Designing a minibinder against a putative phosphinothricin N-acetyltransferase

The target is a putative phosphinothricin N-acetyltransferase from Rhodobacterales, and the sequence shown may be one domain of it.

Target sequence: MTVIRPVRSEDVASIAGILNPIISDTTITFTPTPLSEADLLKALSENERQERPYLIADRDGSVVGYAKLGPFRSGAGYARTAEITVHVAPEWHGRGIGRALVEALVAQARATGVHSLIAGVSAENANAIKFHEKLGFAHVGLIPEAGYKFDRYIDLVLMQKFV

Starting minibinder, 77 residues: MLIVTGRYDPETDEYVVIVERGDRVTTLRMNRKELEAYAAEARRRGRPGKDIAAALIDAAALAAEEGRSVTYAVLDD

The predicted pose of the binder on its target:
């Protein structure tokens, strides 16, 4: 049984265990340095202060994934558009955990007046593009060479879901 | 999948618990006095161990009473 729940400060080590390999090994993020537990605690506190969801997938007491909403852009006129981030530990892919995290975020977005969600997806991540498409995100743009990592430029795909 | 969301609605001055089961959506709205009575009873029951849906509804209501917006879900596999 997998329970989707709000993040706790005790989850930061598990979140780091999911996120830091992504930072080191992939083009999903452009941050070159792994995040410390202190960095993650600051991020959790900021999401809580902004009243933005940060959800954990808890399978039998283990953190197997997380997802969050963050700001799309600064300014009060953008407050109803949120950026979505979803990560599932690789050994747990293909079990509906990512979908459950997104559906929970959509429910909270709908309940709190968020109008749409934006995912910024590396063009090299075909699985993430398909994942978002299956969940009702439409391709709304491509920003050529927006990212730089591993001594090369990477295109950014923008995808949008109205809630 | 079961999804439970708790929040405060400042436009109506109400506390809202939304329960989604597939396409079915049920909304519980409470004023402050109703929520305080609910929260007192939920705290007296403690953590329900046998009915995950009731446990999540209580948790969402308790979080809303504390002024938080929260979402819980259960994925059966």
């Amino acid at each position: 049984m997998t329970v989707i729940r709000p993040v706790r400060s005790e989850d930061v080590a598990s979140i780091a265990g999911i996120l830091n390999p992504i930072i080191s090994d992939t083009t999903i993020t452009f941050t070159p340095t792994p995040l410390s537990e202190a960095d993650l605690l600051k991020a959790l506190s900021e999401n809580e202060r902004q009243e933005r969801p940060y959800l954990i997938a808890d399978r039998d007491g283990s953190v197997v994934g997380y997802a969050k909403l963050g700001p799309f852009r600064s300014g009060a006129g953008y407050a109803r558009t949120a950026e979505i981030t979803v990560h599932v530990a690789p050994e747990w892919h293909g079990r509906g955990i990512g979908r459950a995290l997104v559906e929970a975020l959509v429910a909270q977005a709908r309940a709190t007046g968020v109008h749409s969600l934006i995912a910024g997806v590396s063009a090299e991540n075909a699985n993430a593009i398909k994942f978002h498409e299956k969940l009702g995100f439409a391709h709304v743009g491509l920003i050529p060479e927006a990212g730089y990592k591993f001594d090369r430029y990477i295109d950014l795909v923008l995808m949008q879901k109205f809630v | 999948m079961l999804i439970v969301t708790g929040r405060y609605d400042p436009e109506t001055d109400e506390y809202v618990v939304i329960v989604e089961r597939g396409d079915r959506v049920t909304t519980l709205r409470m004023n402050r006095k109703e929520l305080e009575a609910y929260a007192a009873e939920a705290r007296r029951r403690g953590r329900p161990g046998k009915d995950i849906a009731a446990a999540l509804i209580d948790a969402a209501a308790l979080a809303a009473e504390e002024g938080r917006s929260v979402t819980y879900a259960v994925l059966d596999d």

Everything below, structures and outcomes alike, comes from computation, and no experiment has yet checked any of it.

The first design carries three mutations in the binder: P to R at position 10, R to E at position 47 and A to L at position 54. Together they are predicted to be harmful, and the starting sequence stays the current lead. Positions 10 and 47 sit in loops and position 54 in the second helix, and none of them has a steady contact with the target before or after the change. The contacts therefore don't explain the loss, and nothing here says which mutation is responsible.

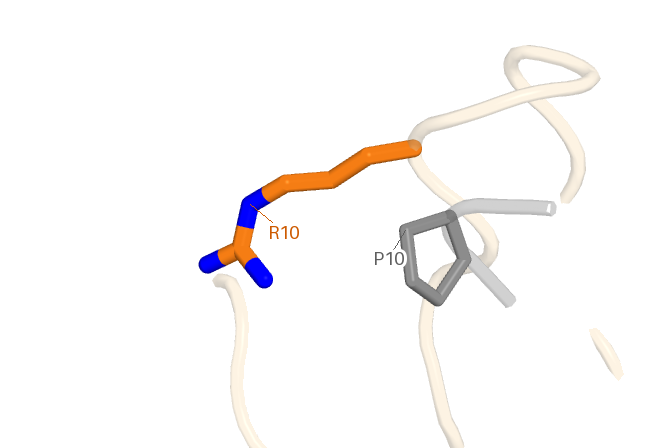
Close-up of P to R at position 10, with the old side chain in gray, the new one in orange and the target's residues in blue, though no target residue is close enough to be drawn. The close-ups each come from a single predicted structure, whose polar contacts are dashed; a bond that most other predictions lack is treated as absent in the text.

The next design makes one mutation, L to T at position 75, in the binder's fourth strand. Computed binding goes down by a large margin, so L75 stays. In the current lead, L75 pairs backbone to backbone with the target's T2 while its side chain lies against the target's G96, I97 and A100. T75 keeps the pairing and adds a side-chain hydrogen bond to the backbone of T2, but it loses all three of those neighbors. The binder's R7 also loses its contacts with the target's A111. A likely reason is that threonine, smaller and more polar, covers this nonpolar patch poorly, and the extra hydrogen bond doesn't make up for it.

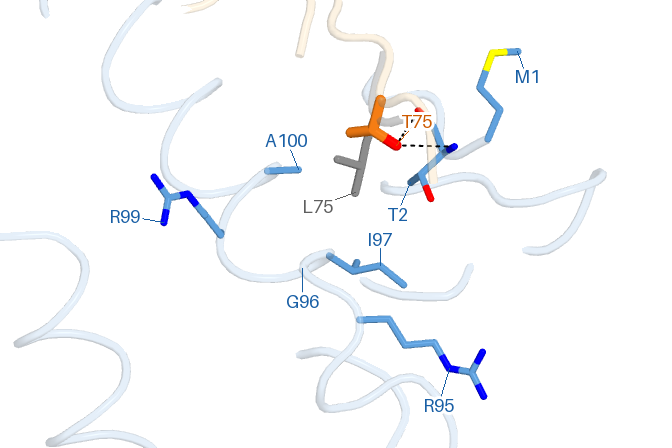
Close-up of L to T at position 75, with the target's M1, T2, R95, G96, I97, R99 and A100.

Another single mutation follows, V to H at position 4, in the binder's first strand. It is predicted to be very harmful, and V4 is kept. V4 has no steady contact with the target, and with H4 the model no longer finds a binding pose it trusts. Since the site doesn't touch the target, the damage may lie within the binder itself, where a polar ring replaces a compact nonpolar side chain.

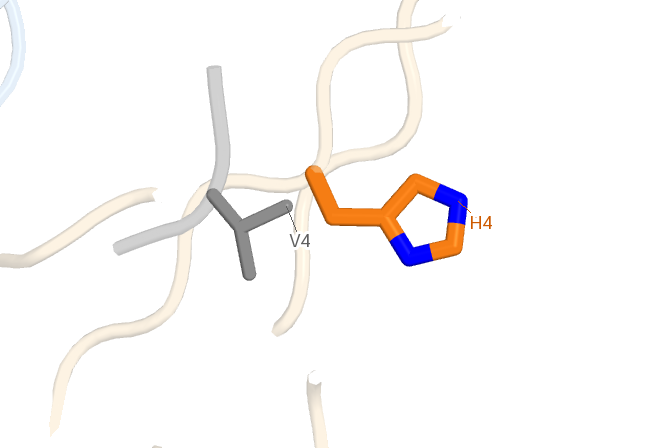
Close-up of V to H at position 4, with the variant laid onto the earlier design's pose and no target residue close enough to be drawn.

Four mutations come together in the next design: M to Y at position 1, I to R at position 3, T to S at position 5 and V to F at position 70. The modelled interaction gets much weaker, and all four are dropped. In the current lead, M1 rests against the target's A100 and E103, I3 touches E103, T5 makes only slight contact with A107, Q108 and A111, and V70 sits on P6. The variant has no reliable pose, so its new contacts can't be read. Putting a charged arginine where a nonpolar isoleucine sat may be part of the cost, but the four changes are not separated.

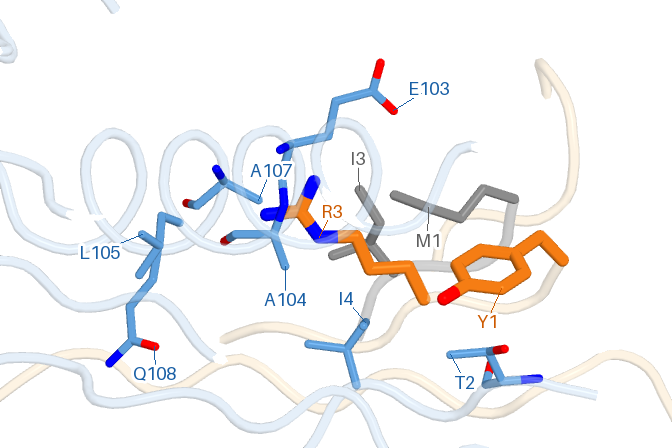
Close-up of M to Y at position 1 and I to R at position 3, with the variant laid onto the earlier design's pose, near the target's T2, I4, E103, A104, L105, A107 and Q108.

Now consider E to Q at position 20, T to R at position 71 and Y to W at position 72. This combination is predicted to be strongly harmful, and the current lead is unchanged. E20, in the second strand, only grazes the target's A107 and R110. The two fourth-strand residues do more: T71 touches A104 and hydrogen-bonds to Q108 through both its backbone and its side chain, while the ring of Y72 covers R5 and P6. The variant's placement is too uncertain to show what replaces these contacts. Arginine is much larger than threonine and may not fit at position 71, though the blame can't be assigned.

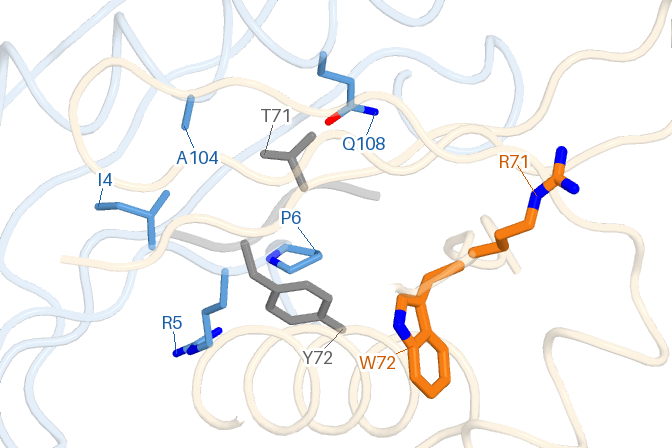
Close-up of T to R at position 71 and Y to W at position 72, with the variant laid onto the earlier design's pose, near the target's I4, R5, P6, A104 and Q108.

One residue further along the same strand, the next design changes A to N at position 73. Computed binding goes down sharply, and A73 remains. This alanine pairs backbone to backbone with the target's I4 and also lies against it. With asparagine, no dependable pose emerges. The mutation stands alone, so the loss belongs to it, and the probable cause is that a larger, polar side chain suits the close approach to I4 badly.

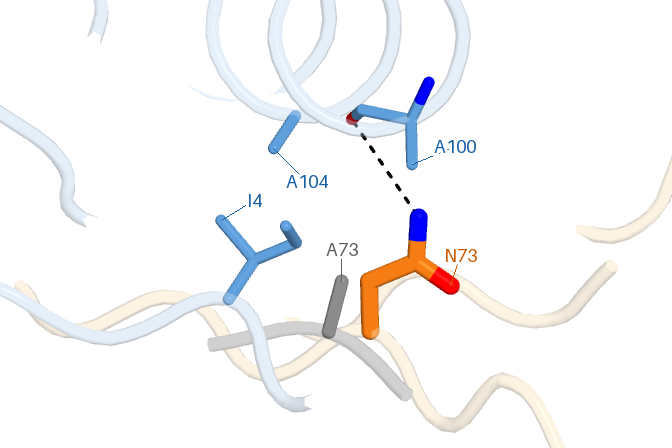
Close-up of A to N at position 73, with the target's I4, A100 and A104.

The following design tests L to V at position 2, in the first strand. It is predicted to be harmful, though less so than the mutation just before it, and L2 is kept. Neither side chain has a steady contact with the target. The only recorded difference is that the neighboring I3 gains contact with the target's A104, which doesn't account for a loss.

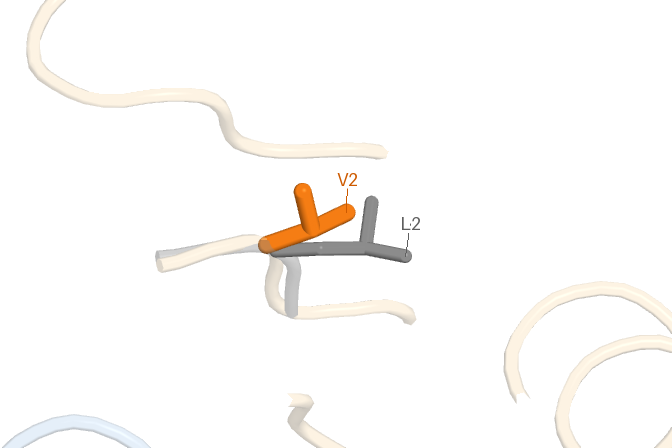
Close-up of L to V at position 2, with no target residue close enough to be drawn.

Three mutations are then combined: M to Q at position 1, R to K at position 7 and V to I at position 70. The modelled interaction gets much weaker, and none is carried forward. R7 matters here because its side chain hydrogen-bonds to the backbone of the target's A111 and lies against that residue. Lysine keeps the positive charge and isoleucine stays nonpolar, whereas glutamine makes position 1 polar beside the target's A100. That last change may hurt, but without a confident pose the three can't be told apart.

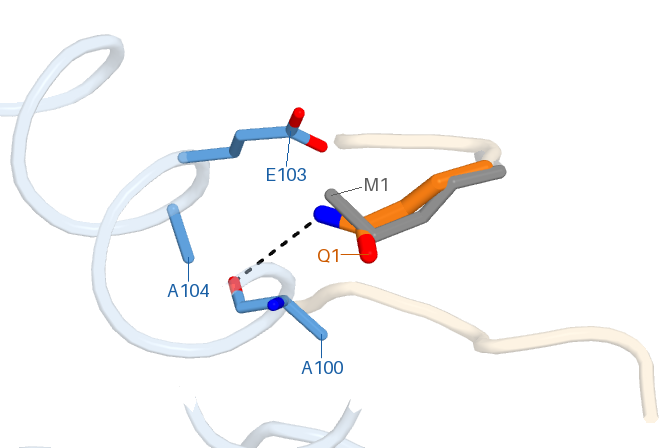
Close-up of M to Q at position 1, with the target's A100, E103 and A104.

The next design brings I to V at position 57, A to R at position 61 and S to P at position 69. This set is predicted to be helpful, and all three mutations enter the current lead. Positions 57 and 61, in the second helix, have no steady target contact before or after. P69, in the loop ahead of the fourth strand, keeps the backbone hydrogen bond to the target's Q108 and newly covers A111 and T112. Elsewhere, the binder's R47 forms a salt bridge with the target's D60, and P48 and D51 reach the target's M1. Proline's nonpolar ring plausibly suits A111, but the gain belongs to the set.

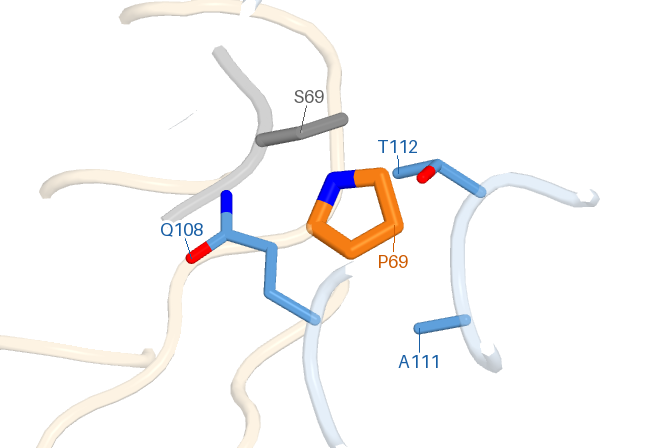
Close-up of S to P at position 69, with the target's Q108, A111 and T112.

From this new lead, a single mutation changes D to M at position 51, in the second helix. Computed binding goes up, and M51 is carried forward. Both side chains touch the target's M1, and in the variant the binder's D77 reaches M1 as well. Because this mutation is alone, the predicted gain is its own. It probably reflects a better match between two nonpolar methionines than between a charged aspartate and a methionine.

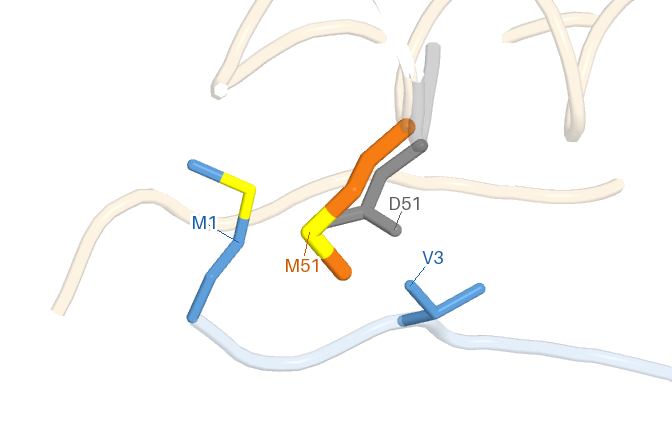
Close-up of D to M at position 51, with the target's M1 and V3.

The design after that combines R to F at position 47, T to L at position 71 and D to L at position 77. It is predicted to be very harmful, and the current lead stands. F47 swaps the salt bridge with the target's D60 for contact with M1, and L71 still touches Q108 but trades A104 for A107. At the end of the chain, D77 gives up its salt bridge with R59 and its side-chain hydrogen bonds to M1 and T2. L77 gains backbone hydrogen bonds to M1 and R59 and contact with G96 and I97. I3 and P69 lose contacts too. Losing the negative charge opposite R59 is a reasonable suspect, though not an isolated one.

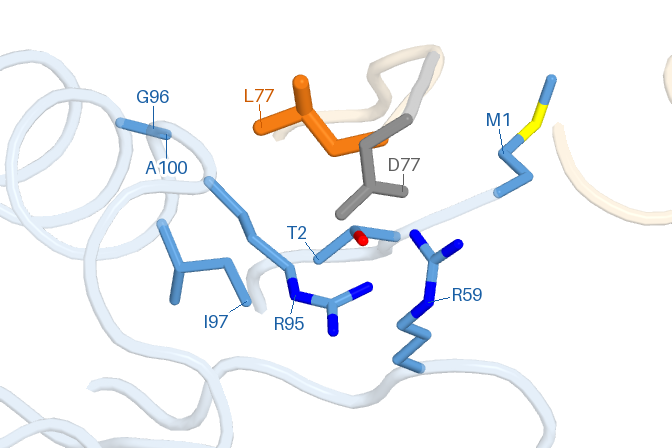
Close-up of D to L at position 77, with the target's M1, T2, R59, R95, G96, I97 and A100.

Next come M to H at position 1, R to K at position 68, P to N at position 69 and T to F at position 71. The modelled interaction gets far weaker, and all four are set aside. In the current lead, R68 forms a salt bridge with the target's E51, P69 covers A111 and T112, and T71 lies against A104 and Q108. The variant has no trustworthy pose. Lysine could still pair with E51, so the larger F71 or the polar N69 may matter more, but this is a guess.

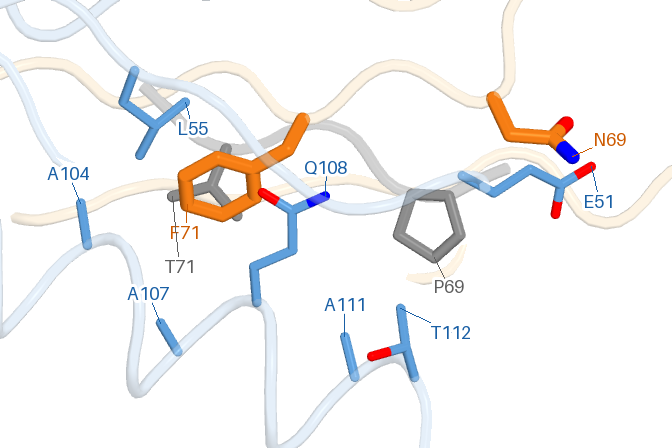
Close-up of T to F at position 71 and P to N at position 69, with the target's E51, L55, A104, A107, Q108, A111 and T112.

Another four-part design has L to V at position 2, R to E at position 47, A to L at position 54 and L to E at position 62. Together they are predicted to be helpful, and all four join the current lead. Three of them appeared earlier in designs that lost, so their effect seems to depend on the surrounding sequence. E47 gives up the salt bridge with the target's D60 and touches M1 instead, while E62 makes less contact with P6 than L62 did. M51 gains contact with V3, but V74 and D77 each lose a contact with M1. This mixed balance doesn't explain the gain.

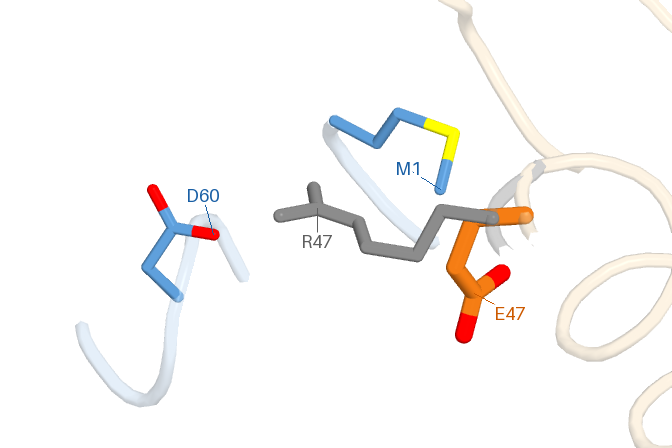
Close-up of R to E at position 47, with the target's M1 and D60.

The next design joins R to S at position 7, E to I at position 66, A to D at position 73 and L to F at position 75. It is predicted to be severely harmful, and the current lead is unchanged. E66 sits near the target's E48, a pairing of like charges, so removing it might have been expected to help. The other three sites, however, hold the contacts with A111, I4, T2 and I97, and no confident pose survives. A charged aspartate against the nonpolar I4 is a likely contributor, not a proven one.

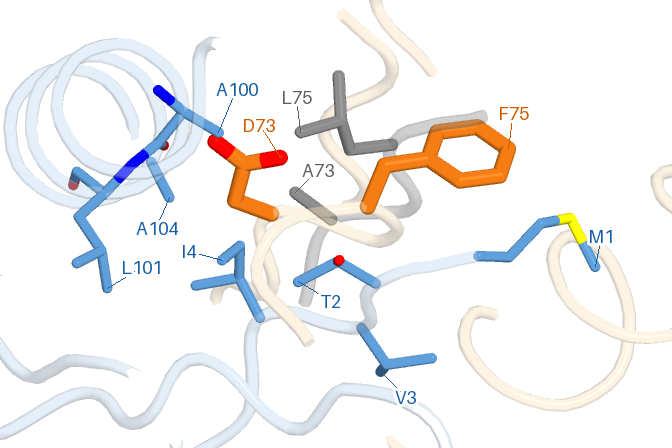
Close-up of L to F at position 75 and A to D at position 73, with the variant laid onto the earlier design's pose, near the target's M1, T2, V3, I4, A100, L101 and A104.

Two of those mutations return, R to S at position 7 and L to F at position 75, now with D to E at position 77. Computed binding goes down, though less drastically, and none is kept. S7 loses its hold on the target's A111. F75 keeps its pairing with T2 and touches more of the target, adding G96 and A100. E77 keeps the salt bridge with R59 but loses its hydrogen bonds to T2 and its contact with M1. The shorter serine, unable to replace arginine's reach, may account for part of the loss.

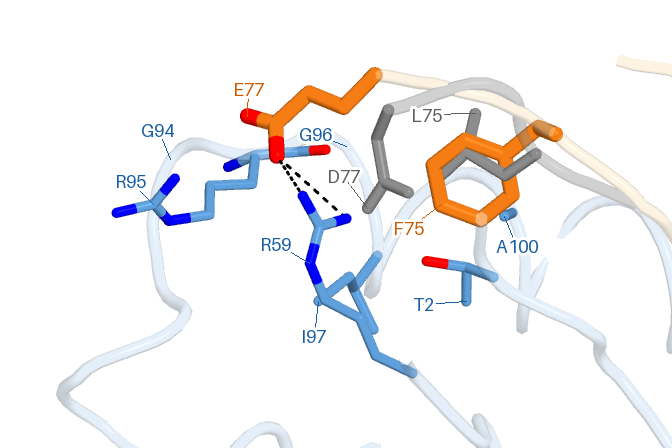
Close-up of L to F at position 75 and D to E at position 77, with the target's T2, R59, G94, R95, G96, I97 and A100.

A single mutation follows, Y to E at position 72. It is predicted to be very harmful, and Y72 stays. The tyrosine lies over the target's R5 and P6, and with glutamate the model loses its confident pose. Glutamate's negative charge could in principle attract R5, so the missing aromatic ring is the likelier problem.

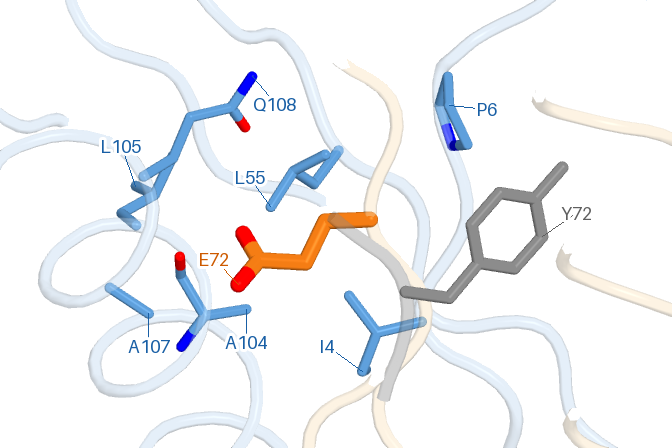
Close-up of Y to E at position 72, with the target's I4, P6, L55, A104, L105, A107 and Q108.

The next design combines R to L at position 7, Y to L at position 72 and D to I at position 77. The modelled interaction gets much weaker, and the current lead holds. L72 still touches the target's R5 and P6, but L7 has no steady contact, and I77 replaces the salt bridge with R59 and the hydrogen bonds to T2 with backbone pairing to M1. Nearby, L75 shifts from I97 toward I4 and A100. The loss of two charged side chains that bond to the target fits the result, without settling their shares.

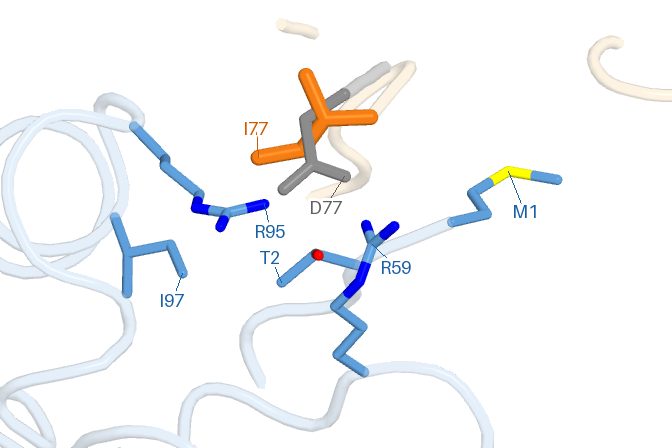
Close-up of D to I at position 77, with the target's M1, T2, R59, R95 and I97.

That was the last design, so the best of the run is the one carrying V2, E47, M51, L54, V57, R61, E62 and P69. It is predicted to bind far better than the starting sequence.

Best design: MVIVTGRYDPETDEYVVIVERGDRVTTLRMNRKELEAYAAEARRRGEPGKMIALALVDAAREAAEEGRPVTYAVLDD

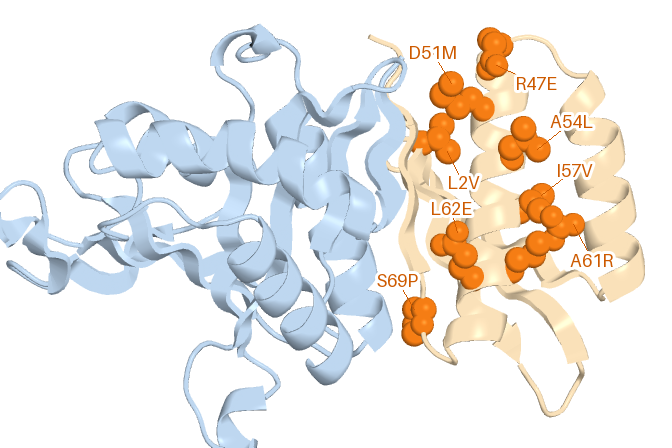
The whole final complex, with the target in pale blue, the binder in pale orange and the side chains that differ from the start shown as orange spheres.

The predictions favor a binder whose fourth strand pairs with the target's first strand. Position 73 should stay small and nonpolar beside I4, since asparagine alone is very costly. Position 75 needs a nonpolar side chain against I97. Threonine alone fails there, and phenylalanine appears only in losing combinations. Position 72 favors tyrosine over R5 and P6. Glutamate alone fails, while tryptophan and leucine were tried only alongside other changes. At position 71, threonine beside A104 and Q108 is the safe choice, as every larger replacement sits in a design that lost.

Around that strand, the predictions favor arginine at position 7 for A111 and aspartate at position 77 for R59 and T2, though neither was tested alone. A nonpolar residue at position 51 suits the target's M1, on the evidence of a single mutation. Proline at position 69 comes with a gain shared by two other changes. Methionine at position 1 and isoleucine at position 3 are best left alone, with the same caution about combined changes. Position 4 should stay valine even though it doesn't touch the target. Positions 2, 47 and 54 depend on their context, so they are best judged in combination. Above all, the predictions warn against polar or charged replacements where the strand meets nonpolar target residues, and against giving up the charged contacts at its edges.